Engineer: The target is a MaoC-like domain-containing protein from a Candidatus Lokiarchaeota archaeon: MNETSFKVENLTVGQELPSYSVKVESKIYRRYNRLIREINPIHLNKSYAQKLGFENIVVAGNFLFTFIPKWILDWIPIPSALKKATVYFENPVYPDEEIIHKGTIQEIEELSGQIKVICEYHVEKGDGTPTSKGKIILNFKK
The starting binder is an antibody Fv: VH: EVQLVESGGGLVQPGGSLRLSCAASGFTLSVYIMHWVRQAPGKGLEWVAAINARSDTTYYADSVKGRFTISADTSKNTAYLQMNSLRAEDTAVYYCSRPLKKYTLGVWGQGTLVTVSS VL: DIQMTQSPSSLSASVGDRVTITCRASQDISDYLAWYQQKPGKAPKLLIYSADTRKSGVPSRFSGSRSGTDFTLTISSLQPEDFATYYCQQSYDITLTFGQGTKVEIK

This is the structural model for those sequences.
């Protein structure tokens, strides 16, 4: 965010969102599992996950999804604008891996004194392996 | 009604210059990344350039980098393609286009012919 | 650059035939693929975007599908107005690329 306030009229269809990279830190993920009282062994037990063909415990989709609001609010610090986000998971993410969020503005619609901005995004590992994708819907008052 | 109208095409000698215009109506040009696409006679479609007028960001195909300049005048709702150092292989119909979504080109003008011939 | 390999380069067909045109991307482009129809002397017209979504006003005989990096345009029952050249285009990256085109001719 610059020193001036955000202006929705500066957005353009086809514009790329600022990229957002984050390391999925094992320590933080284990704390998350404890706080939500995770019981699924695929997220807790390496040997169990390896028997199912995974390299390690698999980071839960709900944890990964928490990065979406962080990403968007870093770009546009207007919490009320973030209306909806969806996700489809493609490949597993393991603890201590880095993931990169990338997106573009697909549509800008003016509806009854509001401006609706539809973004599409994907998430990938450092080597380009896709991990998830989805949509983000933002609404702004005119 | 959403419309794009190209103009400025014509016959020019190699090494010459032309400026193409793309007048937009029925929408605000700067909301969209605007594109130029060309088609040589009997050939396929080739992307040429794009502009995000709000961020002043421009993009060019390798074949035209350094010779062509895309620009926009938002007060006139018009995009431009300045073509310098023209070559015979630049002979084509030039279309401007506006996306429907992202980089999918939903609105096209009728095109303007550029002929580069000695 | 993302290369789009389109086949066939031409085909001959009769009214009522089912026509299939294929486009392959040189890398994963998700579903960011568009199909255009172009008649002689006219600008291209968008038919399909997002691999399988028809643009408003496009007849239901046109359909698109995706399998990995392979994309297909199908015309279920060819009509006289469908004789044209068809192009695929990746809409994944700002440096747009098109297939070389498929000319559909009257048999």
């Amino acid at each position: 965010m610059n020193e001036t306030s955000f202006k929705v009229e500066n957005l353009t269809v086809g514009q790329e969102l600022p990229s957002y990279s984050v390391k999925v830190e094992s320590k933080i993920y284990r704390r998350y599992n404890r706080l939500i009282r995770e019981i699924n062994p695929i997220h807790l037990n390496k040997s169990y996950a390896q028997k199912l063909g995974f390299e390690n415990i698999v980071v839960a989709g709900n944890f990964l999804f928490t990065f979406i609001p962080k990403w968007i609010l870093d770009w546009i610090p207007i919490p009320s604008a973030l209306k909806k986000a969806t996700v489809y998971f493609e490949n597993p993410v393991y603890p201590d891996e880095e993931i990169i969020h990338k997106g573009t503005i697909q549509e800008i619609e003016e509806l009854s004194g509001q401006i609706k901005v539809i973004c599409e995004y994907h998430v990938e590992k450092g080597d380009g392996t896709p991990t998830s994708k989805g949509k983000i819907i933002l609404n702004f008052k005119k | 009604e959403v419309q794009l109208v190209e103009s400025g095409g014509g016959l020019v000698q190699p090494g010459g210059s032309l400026r193409l215009s793309c007048a937009a109506s029925g929408f605000t040009l700067s909301v969209y990344i605007m594109h130029w696409v060309r088609q040589a006679p009997g050939k396929g479609l080739e992307w040429v350039a794009a502009i995000n007028a709000r961020s002043d960001t421009t993009y060019y195909a390798d074949s035209v980098k350094g010779r062509f300049t895309i620009s926009a005048d938002t007060s006139k709702n018009t995009a431009y393609l300045q073509m310098n150092s023209l070559r015979a292989e630049d002979t084509a119909v030039y279309y401007c286009s506006r996306p429907l979504k992202k980089y999918t080109l939903g609105v096209w003008g009728q095109g303007t012919l550029v002929t580069v011939s000695s | 650059d993302i290369q789009m390999t389109q086949s066939p380069s031409s085909l001959s067909a009769s009214v009522g035939d089912r026509v299939t045109i294929t486009c392959r991307a040189s890398q994963d482009i998700s579903d960011y693929l568009a199909w255009y129809q172009q008649k002689p002397g006219k600008a291209p017209k968008l038919l399909i975007y997002s691999a399988d979504t028809r643009k408003s006003g496009v007849p239901s005989r046109f359909s698109g599908s995706r399998s990995g990096t392979d994309f297909t345009l199908t015309i279920s029952s060819l009509q006289p107005e469908d004789f044209a050249t068809y192009y695929c285009q990746q809409s994944y990256d700002i440096t747009l690329t098109f297939g070389q085109g498929t000319k559909v001719e009257i048999k």
How does it sit?

Analyst: Every structure and outcome here comes from prediction, so real binding may differ. I number each chain sequentially, marking heavy-chain residues H: and light-chain residues L:. Unprefixed residues belong to the target.

In CDR-H1, H:Val31 and H:Ile33 form backbone hydrogen bonds with Val13. CDR-H2 lies along Glu9 to Thr12, and CDR-H3 reaches Gly14 and the strand carrying Thr104, Gln106 and Glu107. L:Tyr32 hydrogen-bonds to Glu120. This design is our initial reference, the one to beat.

Engineer: H:Lys101 rests against Gln106 and forms a salt bridge with Glu107. Is the H:Lys101→Gly candidate an improvement over the reference?

Analyst: No, it's a predicted step backward, with no dependable binding pose. Glycine has neither the charge nor the reach of lysine, which probably matters beside an acidic residue.

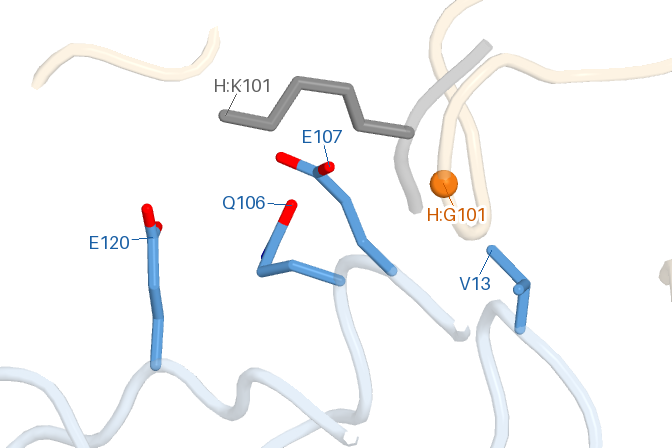
H:Lys101→Gly, overlaid on the reference pose near Gln106, Glu107 and Glu120, with the old side chain gray, the new residue orange and the target blue. These views use one predicted model apiece and draw its polar contacts as dashes; a bond that most other predictions lack is treated as absent in the text.

Engineer: If that same lysine were replaced through H:Lys101→Asn, would binding get stronger?

Analyst: No, it would be expected to weaken, and the placement is again uncertain. Asparagine is polar but short and neutral, so hydrogen-bonding ability alone seems a poor substitute.

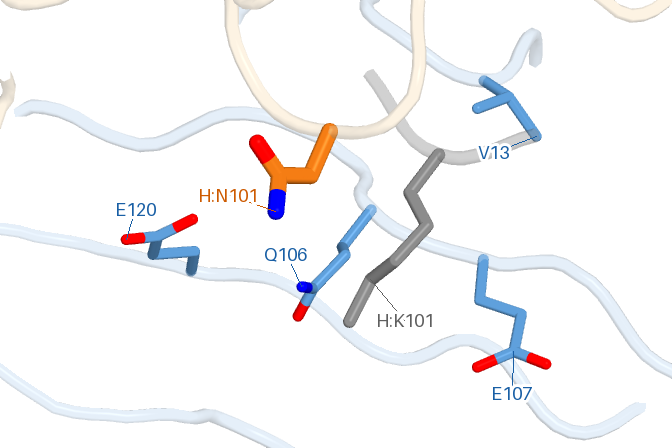
H:Lys101→Asn, with target Val13, Gln106, Glu107 and Glu120.

Engineer: L:Tyr92, in CDR-L3, has no consistent target contact. How does L:Tyr92→Ile change binding?

Analyst: It erodes predicted binding and leaves the pose in doubt. The contacts don't explain why.

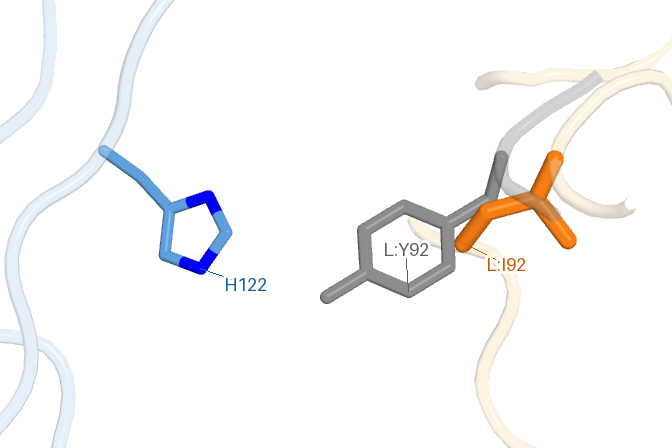
L:Tyr92→Ile, with target His122.

Engineer: H:Ser30 grazes Thr12, and H:Tyr32 leans on Val13. Does H:Ser30→Gly with H:Tyr32→Trp improve on the reference?

Analyst: No, the candidate is predicted to do worse, without a reliable pose. Glycine may loosen the loop or tryptophan may crowd it, but their effects can't be separated.

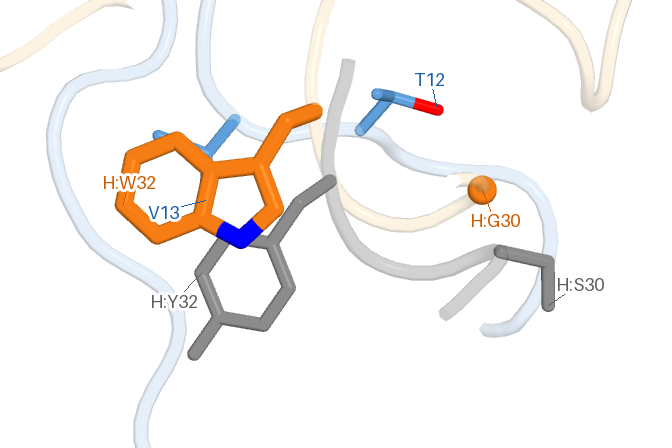
H:Ser30→Gly and H:Tyr32→Trp, with target Thr12 and Val13.

Engineer: H:Asn52 sits against Thr12 and hydrogen-bonds to it. Would H:Asn52→Phe strengthen binding?

Analyst: No, modelled binding weakens, and no convincing arrangement emerges. A bulky ring that can't make that bond probably suits this polar spot poorly.

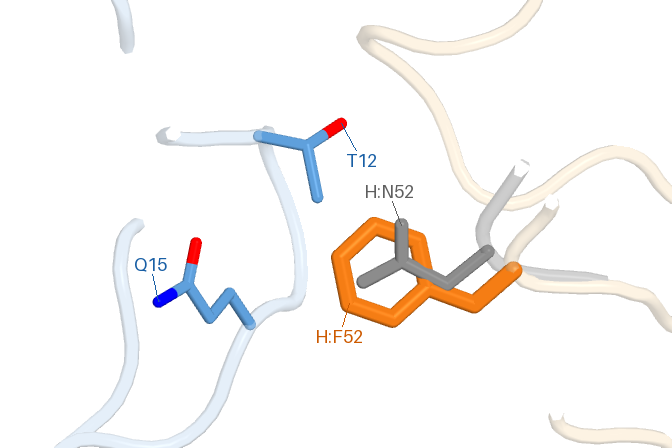
H:Asn52→Phe, with target Thr12 and Gln15.

Engineer: Besides its backbone bond to Val13, H:Ile33 touches Gly14. What does H:Ile33→Tyr do?

Analyst: It lowers predicted binding, with no trustworthy pose. Tyrosine may be too large where the two backbones come so close.

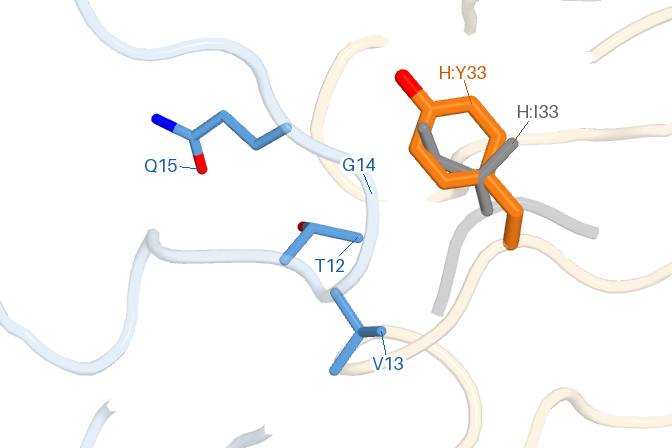
H:Ile33→Tyr, with target Thr12 through Gln15.

Engineer: L:Leu96, in CDR-L3, makes no lasting contact with the target. Is L:Leu96→Val an improvement?

Analyst: Yes, a predicted improvement, so it becomes the reference. Valine makes no lasting contact either, and L:Tyr32 stops packing against Glu120. The contacts don't account for the gain, though a smaller side chain might let neighboring loops settle differently.

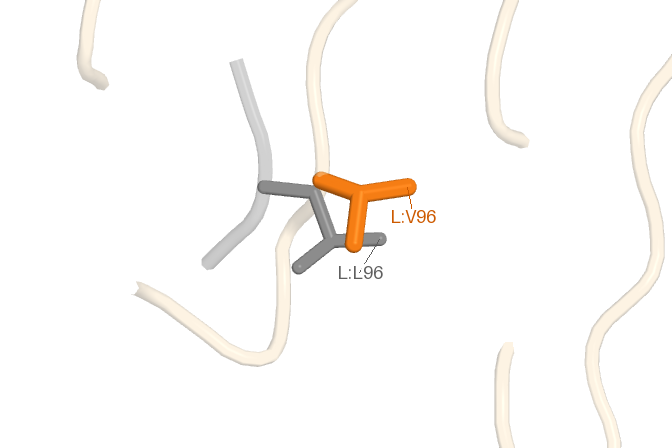
L:Leu96→Val, with no target residue near enough to draw.

Engineer: In this reference, H:Lys101 still lies against Glu107 and pairs with its charge. Would H:Lys101→Gly strengthen binding here?

Analyst: No, it's expected to weaken sharply, and the pose becomes unreliable. That again suggests the long, positive side chain helps anchor the binder.

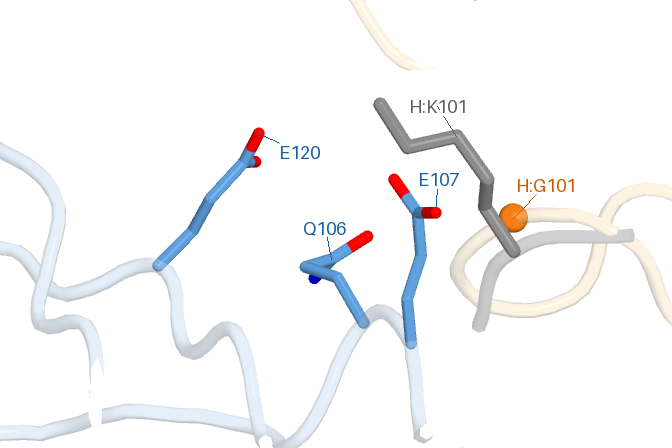
H:Lys101→Gly, overlaid on the reference pose near target Gln106, Glu107 and Glu120.

Engineer: H:Tyr103 covers Gly14 and hydrogen-bonds to its backbone. How does H:Tyr103→Phe affect binding?

Analyst: It reduces predicted binding. The ring still covers Gly14, but the hydrogen bond disappears, so the hydroxyl is the likely difference.

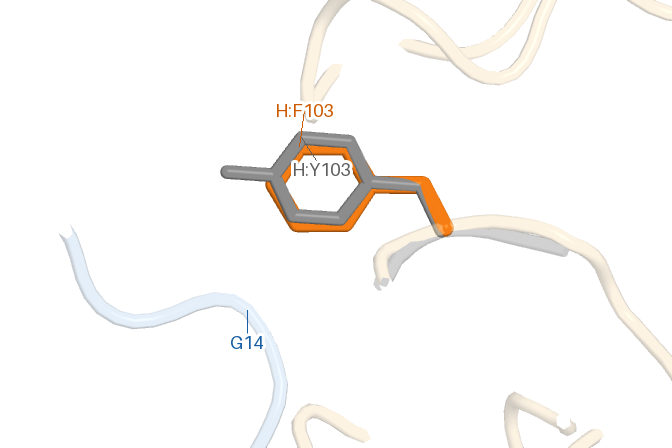
H:Tyr103→Phe, with target Gly14.

Engineer: H:Val31 bonds to Val13 through the backbone and now touches Ile108. Does H:Val31→Phe beat the reference?

Analyst: No, it's a step backward in the predictions. The ring keeps the backbone bond and nestles among Glu9, Ile108, Glu110 and Ile115. H:Thr28 gains hydrogen bonds to Glu110, and H:Tyr32 bonds to the Ile108 backbone. However, H:Asn52 lets go of Thr12, and H:Ile33 leaves Gly14. Those losses may outweigh the added packing.

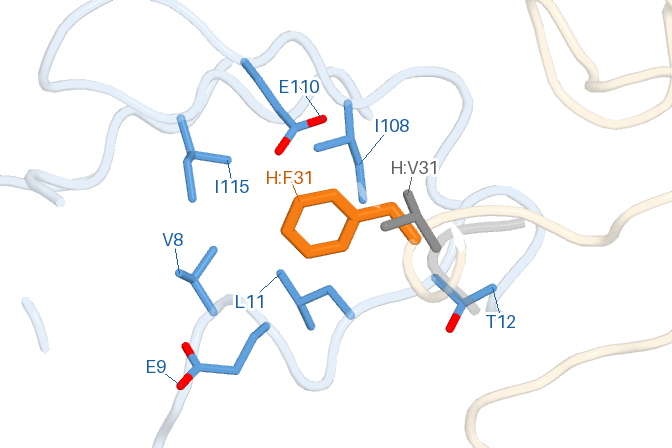
H:Val31→Phe, with target residues including Glu9, Ile108, Glu110 and Ile115.

Engineer: H:Arg54 touches Asn10 and hydrogen-bonds to the backbone of Glu9 and Leu11. If the reference, with its valine against Ile108, carried both H:Val31→Phe and H:Arg54→Asn, would binding get stronger?

Analyst: Yes, it's predicted to, and both edits enter the reference. The phenylalanine makes the same contacts, with the same gains and losses around it. H:Asn54 bonds to the backbone of Glu9 and Asn10, and also to Thr12, perhaps making up for what H:Asn52 gives up. The asparagine turns an unfavorable edit into a favorable pair, but no candidate shows its effect alone.

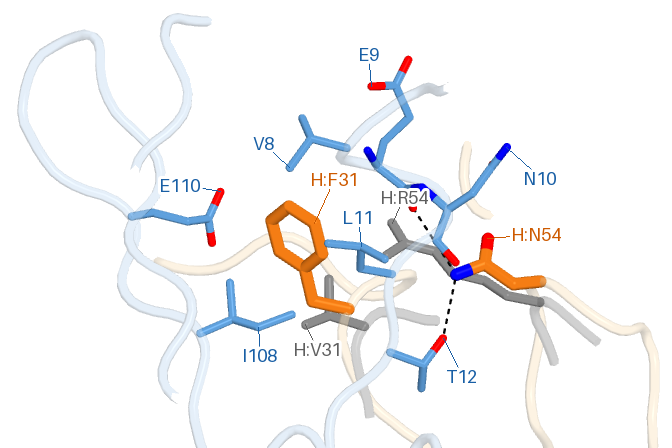
H:Val31→Phe and H:Arg54→Asn, with target Val8 through Thr12, Ile108 and Glu110.

Engineer: H:Phe31 now lies among Glu9, Ile108, Glu110 and Ile115. How does H:Phe31→Asn change binding?

Analyst: It erodes modelled binding. Asparagine bonds to the backbone of Glu9, Leu11 and Val13 and still touches Ile108, while H:Asn52 and H:Ile33 recover their contacts with Thr12 and Gly14. But the wider packing goes, as do the bonds from H:Thr28 to Glu110. With H:Asn54 present, this partly hydrophobic patch seems to prefer a ring.

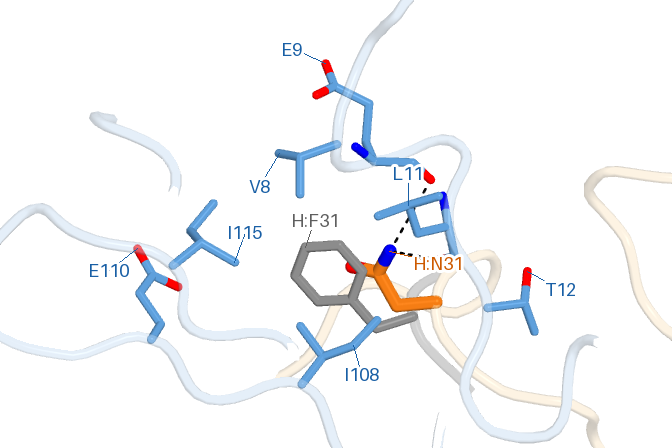
H:Phe31→Asn, with target residues including Glu9, Leu11, Ile108 and Ile115.

Engineer: H:Ile33 currently rests on Thr12. Is H:Ile33→Pro an improvement?

Analyst: Yes, the predictions favor it, and it becomes the reference. Proline sits against Val13, the H:Phe31 backbone bonds to Thr12, and L:Tyr32 bonds to Gln106. H:Asn54 now packs against Thr12, giving up its hydrogen bonds to Thr12 and Glu9 and its packing on Asn10. A compact, rigid residue may steady the loop where tyrosine seemed too bulky.

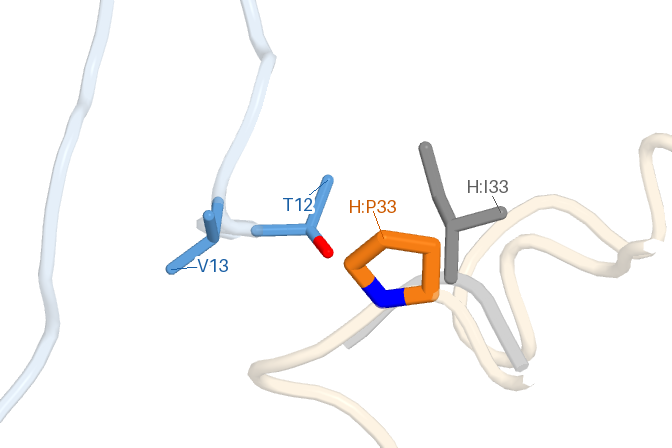
H:Ile33→Pro, with target Thr12 and Val13.

Engineer: H:Lys102 touches Thr104 and shares a backbone hydrogen bond with Gln106. Would H:Lys102→Glu strengthen binding?

Analyst: No, predicted binding falls steeply. Glutamate keeps the backbone bond and packs against Gln106, but brings negative charge near Glu120. H:Lys101 loses the salt bridge it makes to Glu120 in the reference. It also moves clear of the like-charged Lys135, and H:Asn54 shifts its contacts, but repulsion from Glu120 is the likeliest cause.

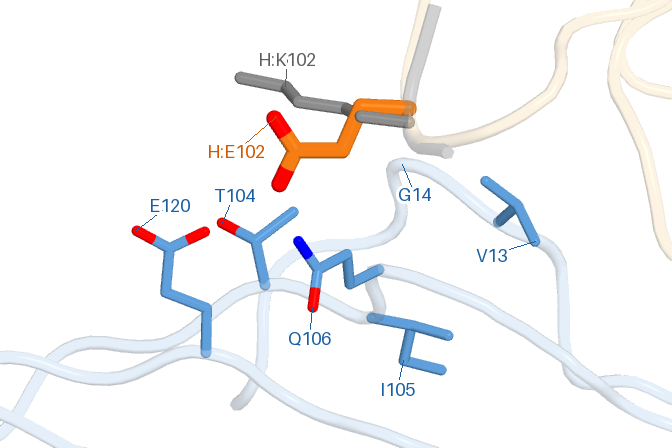
H:Lys102→Glu, with target residues including Thr104, Gln106 and Glu120.

Engineer: Which design is best overall?

Analyst: The one carrying L:Leu96→Val, H:Val31→Phe, H:Arg54→Asn and H:Ile33→Pro. It's predicted to bind far better than the start, with a confidently modelled interface.
Its sequence is: VH: EVQLVESGGGLVQPGGSLRLSCAASGFTLSFYPMHWVRQAPGKGLEWVAAINANSDTTYYADSVKGRFTISADTSKNTAYLQMNSLRAEDTAVYYCSRPLKKYTLGVWGQGTLVTVSS VL: DIQMTQSPSSLSASVGDRVTITCRASQDISDYLAWYQQKPGKAPKLLIYSADTRKSGVPSRFSGSRSGTDFTLTISSLQPEDFATYYCQQSYDITVTFGQGTKVEIK

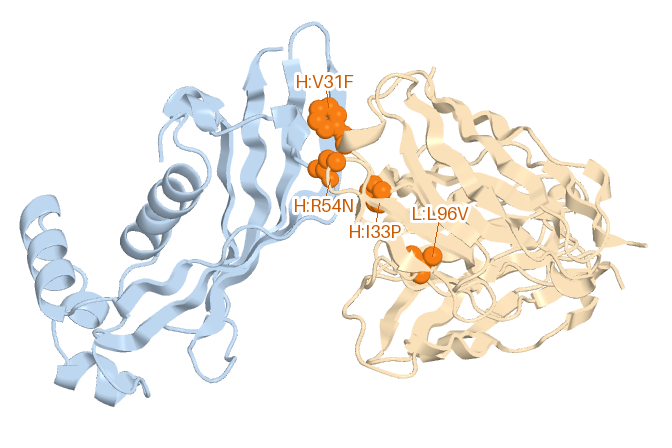
The final complex, with the target pale blue, the binder pale orange and the changed side chains as orange spheres.

Engineer: So what does this target want from a binder?

Analyst: The predictions favor a CDR-H1 that hugs Thr12 and Val13, with compact proline at H:33 and an aromatic ring at H:31 reaching Ile108 and Ile115, provided asparagine accompanies it at H:54. In CDR-H3, they favor lysines at H:101 and H:102, near the acidic Glu107 and Glu120, and tyrosine at H:103 to bond with the Gly14 backbone. Away from direct contact, they prefer valine to leucine at L:96 and tyrosine to isoleucine at L:92.

They argue against bulky rings at H:33 or H:52, glycine at H:30 combined with tryptophan at H:32, short neutral residues at H:101, and negative charge at H:102.